# Shaping a nanobody against a C-deglycosylation enzyme beta subunit

The surface this nanobody covers is a patch of loops, rich in aromatic and aliphatic side chains, on the beta subunit of a C-deglycosylation enzyme from Actinomycetes.

Target sequence: MFPERLLEAESLRPVPGGFTAALRLTWYRALPLSCIERITVTIDGQQVEQDAVRFSLGPVGPLPVAALAPLTDTWWYVLDSALLSVESAAAGEPGVHEISVVMGLHIPYLPVGGKPLVNLDTCAKQLEVAA

Starting nanobody: QVQLQESGGGLVQPGGSLRLSCAASGRITDDDISSWFRQAPGKEREFVATAILVIGLEFYADSVQGRFTVSRDNAKNTVYLQMNSLKPEDTAVYYCAIIKFGENNGYDTYWGQGTQVTVSS

Computed backbone of the complex, before any changes:
Amino acid sequence: MFPERLLEAESLRPVPGGFTAALRLTWYRALPLSCIERITVTIDGQQVEQDAVRFSLGPVGPLPVAALAPLTDTWWYVLDSALLSVESAAAGEPGVHEISVVMGLHIPYLPVGGKPLVNLDTCAKQLEVAA
Amino acid sequence: QVQLQESGGGLVQPGGSLRLSCAASGRITDDDISSWFRQAPGKEREFVATAILVIGLEFYADSVQGRFTVSRDNAKNTVYLQMNSLKPEDTAVYYCAIIKFGENNGYDTYWGQGTQVTVSS
């Protein structure tokens, strides 16, 4: 529910083979990592392959997003910064890139239509890569 | 422990309005989640509306969107459901629910006994 906080300000960093970003939980209460329904990344309008996206929180990870589903005992607290690592040749090109992240969180105590509510948030920021 | 008592149900004609109340015996805070559910005869209990005041969030079932409104009076420790433009398909027993959070991010859900709403000519 806090889309502007999904990507921490000034956290996008180019690295060899891609970039990293700091993520914050977009819900007002801590959730286990199993509540992460999806994290999708778009660079300049092109969605990155899911196998190129990795998530880390403290000692956990880097893991593919699909590997988070069984982690029912690892909690993401509101003040914790997670690390998103993205492999992309496109993000290595000089210039300014538009990075967009969509995160879906299921909220287990909010049933809507017999299923948990999925909280979706989108945040976009620019990544500058020097020539 | 929180005990919840709904009131304000009754018989109303189509197009009419009712205001349901849910009085709590324990304190309700802005961090608590207040919800309304309903159950028609022979059907599963279904979601109606939810409010989370601390983040200004409200959700409504598609079938009631634009007709029902949730609200709270903190001084009276009471949650409300305003139901306008009522239809025969709104006929059900309406239940109030409060979700309270404890330490370690655990939660408990407390239910009221229900109040009957009947929409009929």

All structures and all gains or losses in binding described here come from computation, and none was checked by experiment. Numbering is sequential along each chain, without an antibody numbering scheme. Substitutions always refer to the nanobody, and each variant is built on and compared with the current lead, the best design so far.

At the outset, CDR1 and CDR3 meet target Arg29 and Tyr109, CDR2 lies against target Trp27 and Tyr28, and framework Phe37 and Phe47 rest on target Pro111 and Val112.

## Thr109Tyr

What does a tyrosine at this CDR3 position do? Thr109Tyr is predicted to boost binding and becomes the current lead. Threonine makes no consistent contact, whereas the longer tyrosine hydrogen-bonds to the backbone of the target's own Tyr109. That reach plausibly outweighs the loss of the salt bridge between nanobody Asp31 and target Arg29.

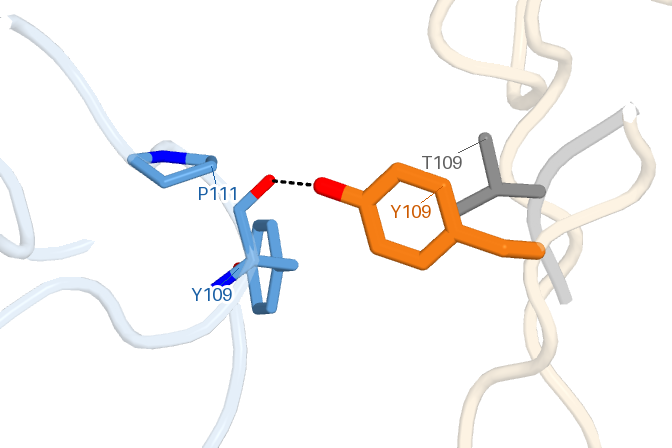
Thr109Tyr beside target Tyr109 and Pro111, with the old side chain gray, the new one orange and target residues blue. In every panel, a dashed line is a polar contact in that particular model; the description keeps to bonds found in a majority of the models.

## Ile33Glu/Tyr107Met/Tyr109Trp

How do a CDR1 acid and two CDR3 replacements fare? The combination is computed to be unfavorable. Glu33 hydrogen-bonds to target Tyr28 but gives up isoleucine's contact with target Leu110. Met107 and Trp109 both lie against target Tyr109, yet the backbone hydrogen bond disappears, a possible source of the cost.

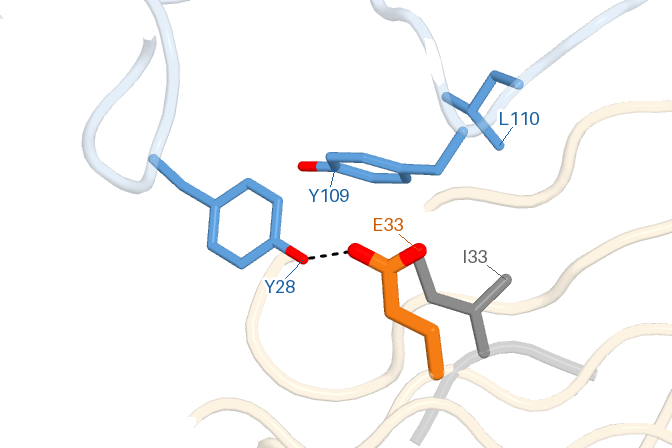
Ile33Glu with target Tyr28, Tyr109 and Leu110.

## Thr50Val/Phe101Arg

What follows from valine in CDR2 and arginine in CDR3? Predicted binding is sharply diminished, and the complex cannot be modelled reliably. In the current lead, Thr50 only grazes target Leu110, while Phe101 sits against target Arg29 and Tyr109. A positive charge beside Arg29 could be repelled, though neither substitution is tested alone.

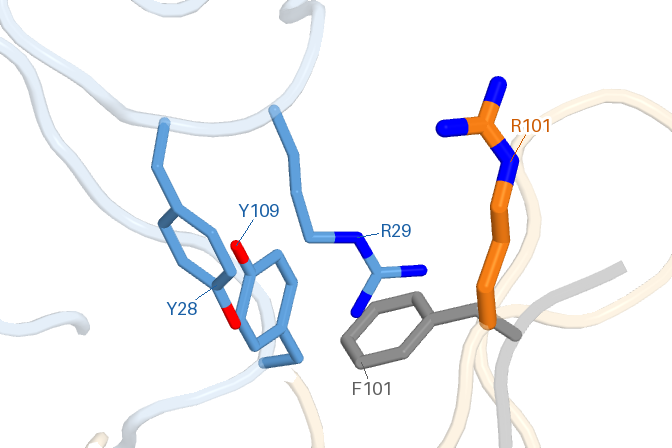
Phe101Arg with target Tyr28, Arg29 and Tyr109.

## Phe59Trp/Tyr109Leu

What if CDR2 takes a larger ring while CDR3 gives one up? This pair is predicted to diminish binding. Trp59 extends beyond target Leu117 to Trp27 and Leu110, but nanobody Leu109 cannot form the tyrosine's hydrogen bond and finds no lasting contact. The added packing apparently does not compensate.

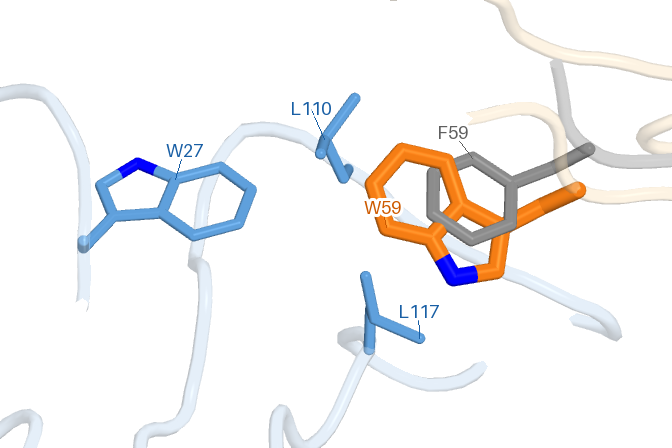
Phe59Trp with target Trp27, Leu110 and Leu117.

## Leu57Lys/Tyr107Pro/Tyr109Arg

How do two positive charges and a proline perform? Together they are computed to be unfavorable. Lys57 trades leucine's contact with target Met1 for a hydrogen bond to target Asn119 and a salt bridge with Asp121. Pro107 still touches target Tyr109, and nanobody Arg109 retains the bond to its backbone. These contacts leave the decline unexplained.

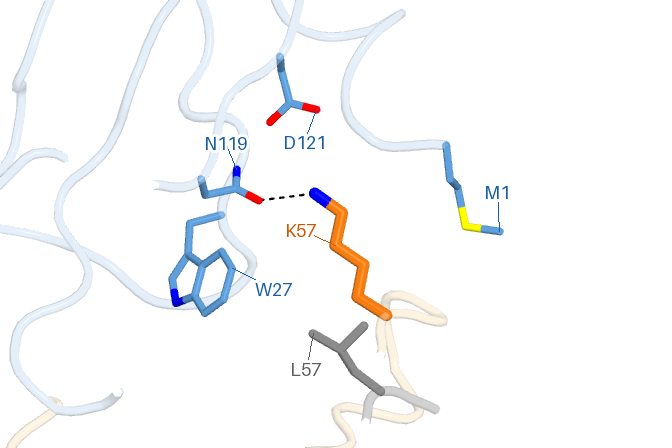
Leu57Lys with target Met1, Trp27, Asn119 and Asp121.

## Ile55Leu/Phe101Leu

What does leucine do at these CDR2 and CDR3 sites? The variant is predicted to diminish binding greatly. Leu55 spreads from target Tyr28 to Met1, Phe2 and Trp27. Leu101 keeps phenylalanine's partners, adds target Tyr28 and forms a backbone hydrogen bond to target Arg29. The extra contacts do not explain the drop; perhaps a flat ring fits better at 101.

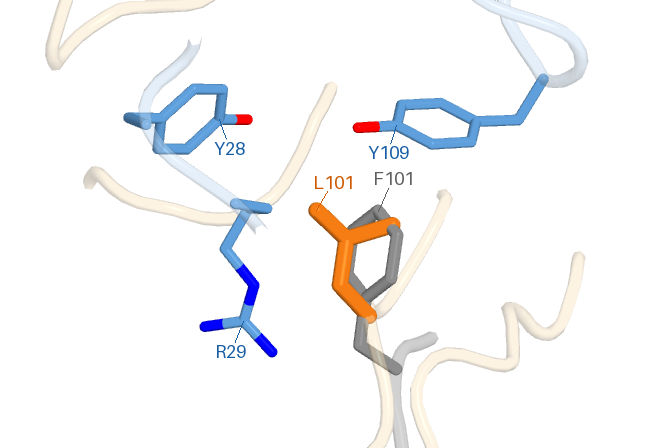
Phe101Leu with target Tyr28, Arg29 and Tyr109.

## Phe101Thr/Tyr109Gly

What happens when two CDR3 aromatics become small residues? The computed effect is strongly unfavorable, with no trustworthy binding arrangement. Threonine lacks the broad face that Phe101 offers target Arg29 and Tyr109, and glycine has no side chain to reach the target's backbone. Either loss could matter.

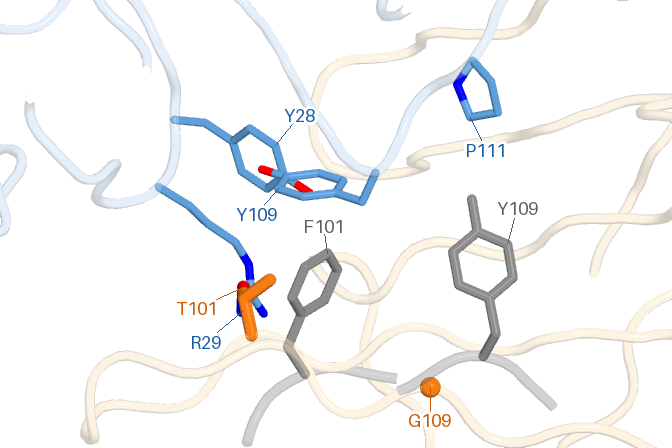
Phe101Thr/Tyr109Gly with target Tyr28, Arg29, Tyr109 and Pro111.

## Ile55Leu/Tyr107Asp/Tyr109Phe

How does leucine in CDR2 combine with replacing two CDR3 tyrosines? Predicted binding diminishes steeply. Leu55 again broadens its contacts, but Asp107 and nanobody Phe101 both lose touch with target Tyr109. Nanobody Phe109 rests against that residue, lacking the hydroxyl needed to bond to its backbone. A looser hold on this target tyrosine is a reasonable explanation.

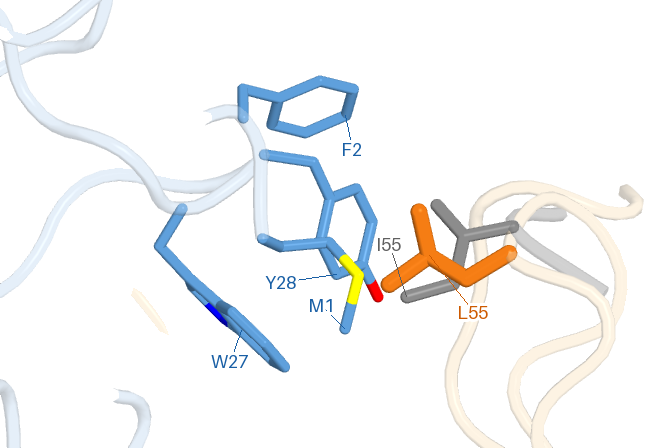
Ile55Leu with target Met1, Phe2, Trp27 and Tyr28.

## Asp31Glu/Phe59Leu/Asn105Asp

What comes of one substitution in each CDR? The trio is predicted to boost binding, and all three enter the current lead. Where Asp31 had no stable partner, Glu31 forms a salt bridge with target Arg29 and a backbone hydrogen bond to target Tyr28. Position 105 leaves target Trp75, its aspartate also pairing with Arg29 and hydrogen-bonding to the backbone of target Ala30. Leu59 preserves contact with target Leu117. Flanking the arginine with acids probably helps, although individual contributions are unresolved.

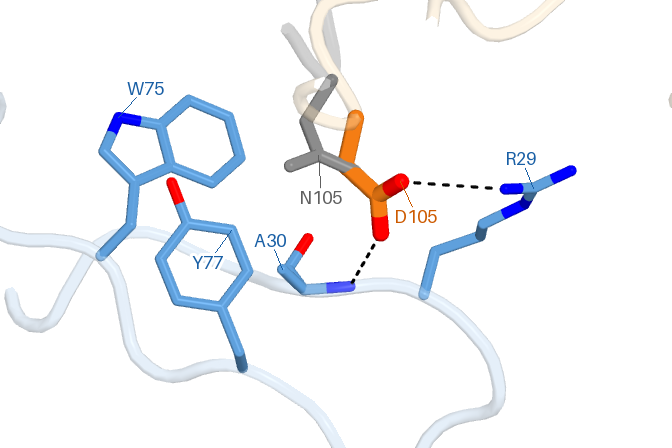
Asn105Asp with target Arg29, Ala30, Trp75 and Tyr77.

## Val54Ile/Ile55Met/Tyr107Pro

How do two hydrophobic CDR2 swaps work with a CDR3 proline? They are computed to be unfavorable. Ile54 and Met55 keep their predecessors' partners, but Pro107 holds only target Tyr109, where tyrosine also reached target Pro108. Nanobody Thr50 also separates from target Leu110. Thinner coverage of this loop may be responsible.

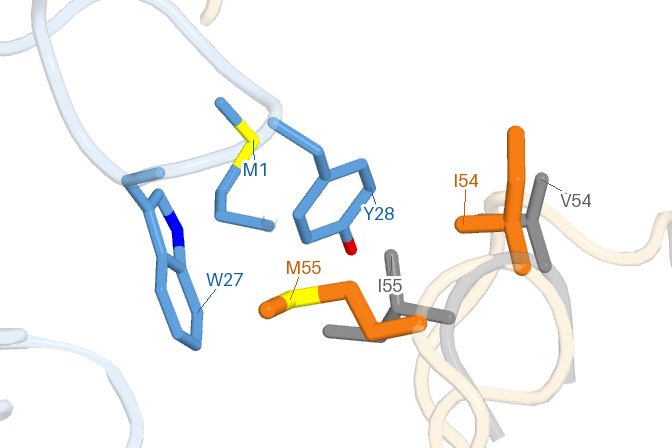
Val54Ile/Ile55Met with target Met1, Trp27 and Tyr28.

## Ile55Arg/Phe101Leu

What if arginine at 55 accompanies leucine at 101? The pair is predicted to diminish binding severely. Arg55 gains polar links to target Asn119 and Asp121 but abandons target Met1 and Tyr28. Leu101 makes the same contacts as in its earlier appearance, while nanobody Asp105 loses its salt bridge and Phe37 leaves target Pro111. The new charge pair seems a poor exchange for these disruptions.

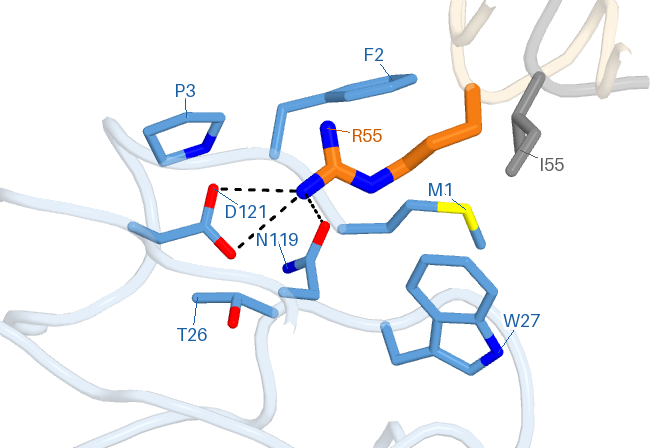
Ile55Arg with target residues including Met1, Trp27, Asn119 and Asp121.

## Ile33Val/Gly106Arg

What results from a smaller CDR1 residue and a larger CDR3 one? This variant is computed to be favorable and takes over as the current lead. Val33 keeps target Tyr109 but loses Leu110. Arg106, replacing a glycine with no regular contact, lies along target Trp75 and hydrogen-bonds to target Tyr77. Arginine's long chain and flat, polar tip suit such aromatics, making it the likelier contributor.

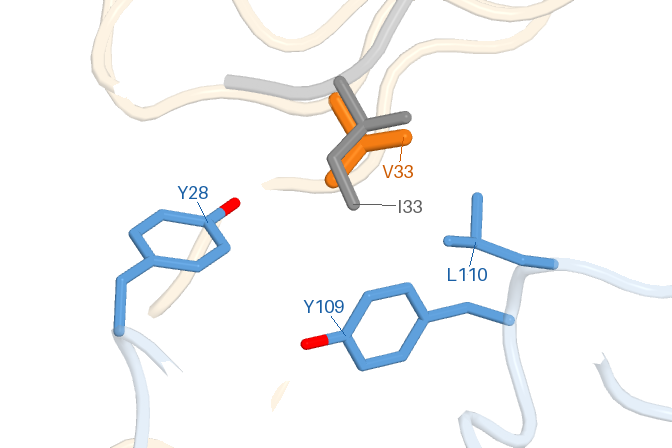
Ile33Val with target Tyr28, Tyr109 and Leu110.

## Arg106Leu

What does leucine do in that arginine's place? On its own, Arg106Leu is predicted to diminish binding. Leucine still touches target Trp75 but cannot hydrogen-bond to Tyr77. This single substitution shows that arginine is preferred to leucine here, probably for its reach and polar tip.

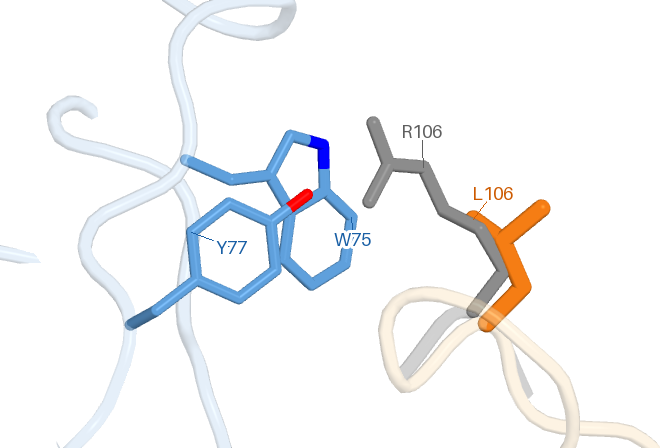
Arg106Leu with target Trp75 and Tyr77.

## Leu57Pro/Phe101Arg/Asp105Met

How do proline in CDR2 and arginine and methionine in CDR3 behave together? They are computed to be highly unfavorable, leaving the binding position uncertain. Leu57 has only marginal contacts in the current lead, but Phe101 and Asp105 both engage target Arg29. Removing an acid and adding a positive charge there could cause repulsion, and proline might distort CDR2.

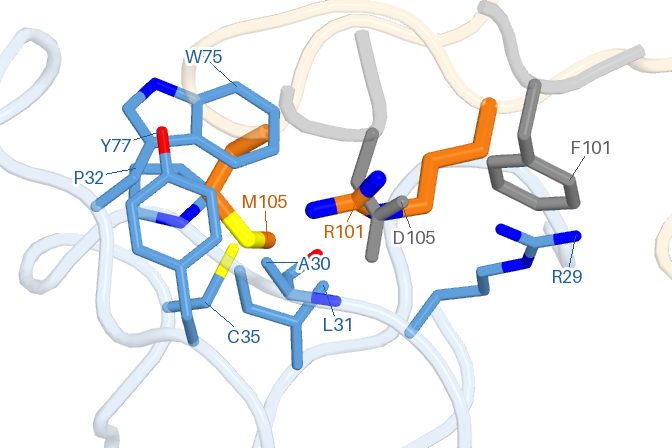
Phe101Arg/Asp105Met laid onto the earlier design's pose, with target residues including Arg29, Ala30 and Trp75.

## Ile55Leu/Leu59Tyr

What is the effect of these two CDR2 replacements? Predicted binding is essentially unchanged, and the current lead stays. Leu55 keeps target Trp27 and Tyr28 while exchanging Met1 for Phe2. Tyr59 adds target Leu117 to the existing Val112 contact. Leucine thus appears tolerable at 55, which casts suspicion on the substitutions that accompanied it earlier.

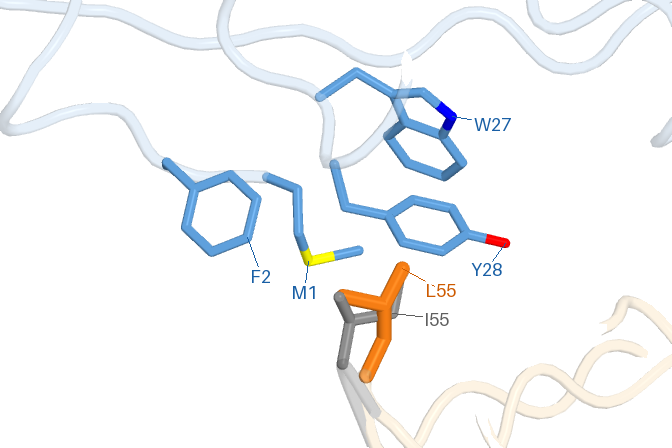
Ile55Leu with target Met1, Phe2, Trp27 and Tyr28.

## Leu57Asn/Asp105Thr

How do neutral polar residues serve at these CDR2 and CDR3 sites? A large loss of binding is predicted. Asn57, like leucine, hardly engages the target. Thr105 lies against target Trp75, forfeiting aspartate's salt bridge with Arg29 and hydrogen bond to Ala30, and nanobody Val33 parts from target Tyr109. The missing acid is the more obvious suspect, though it is not isolated.

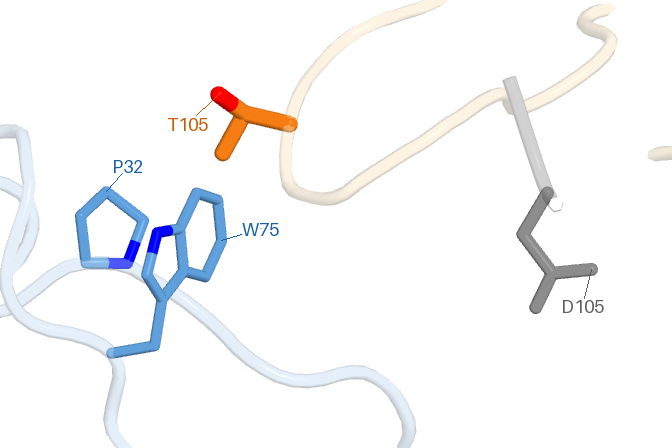
Asp105Thr with target Pro32 and Trp75, the old binder laid onto the new pose.

## Ile52Val/Leu57Ala/Arg106Lys

What if two CDR2 side chains shrink and lysine replaces the CDR3 arginine? The result is computed to be very unfavorable. Val52 keeps target Tyr28 but loses Trp27, and Ala57 drops leucine's faint contacts. Lys106 merely brushes target Trp75 and makes no bond to Tyr77, suggesting that positive charge alone cannot stand in for arginine.

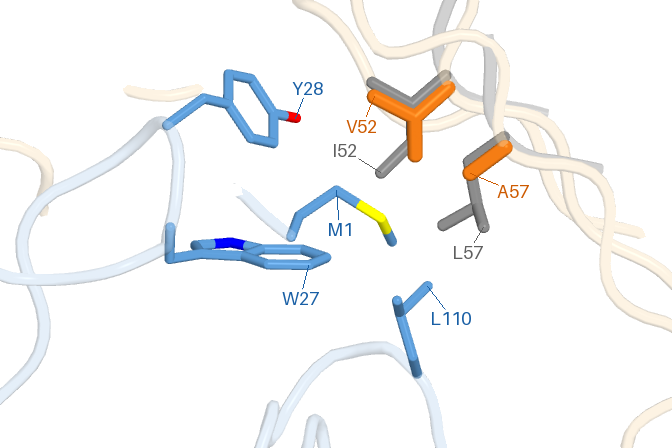
Ile52Val/Leu57Ala with target Met1, Trp27, Tyr28 and Leu110.

## Glu31Asp/Leu59Glu

What do a shorter CDR1 acid and a new CDR2 acid bring? The pair is computed to be roughly neutral and is not carried forward. Asp31 retains glutamate's links to target Tyr28 and Arg29, and Glu59 touches target Val112 as leucine does. Either acid appears adequate at 31 in this background, and 59 seems permissive.

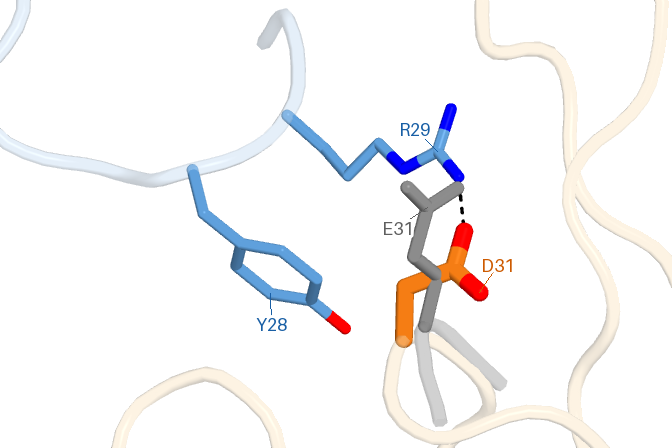
Glu31Asp with target Tyr28 and Arg29.

## The resulting design

The best design carries Asp31Glu/Ile33Val/Phe59Leu/Asn105Asp/Gly106Arg/Thr109Tyr. It is predicted to bind far better than the starting nanobody, with a confidently modelled interface.

Final nanobody: QVQLQESGGGLVQPGGSLRLSCAASGRITDEDVSSWFRQAPGKEREFVATAILVIGLELYADSVQGRFTVSRDNAKNTVYLQMNSLKPEDTAVYYCAIIKFGENDRYDYYWGQGTQVTVSS

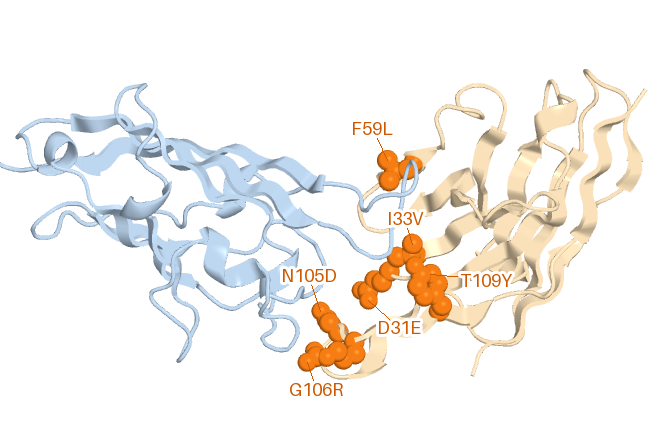
The whole final complex, with the target pale blue, the binder pale orange and side chains that differ from the start as orange spheres.

## What does this target want from a binder?

The predictions favor acids at nanobody positions 31 and 105 around target Arg29, and arginine at 106 against target Trp75 and Tyr77. They also favor phenylalanine at 101, against target Tyr28, Arg29 and Tyr109. Every variant replacing it suffers a large computed loss, though each carries other substitutions too.

Tyrosine is preferred at nanobody 107, covering target Pro108 and Tyr109. It is also favored at nanobody 109, although its early hydrogen bond is not among the final model's contacts. Hydrophobic residues at 52, 54 and 55 cover target Trp27 and Tyr28, while framework Phe37 and Phe47 hold the Pro111 and Val112 region. Position 59 accepts varied chemistry.

The predictions argue against positive charge near target Arg29, removing the acid at 105, and trimming side chains that cover the target's aromatics. Variants reaching for target Asp121 bring no computed benefit, and extra contacts alone are a poor guide to a better design.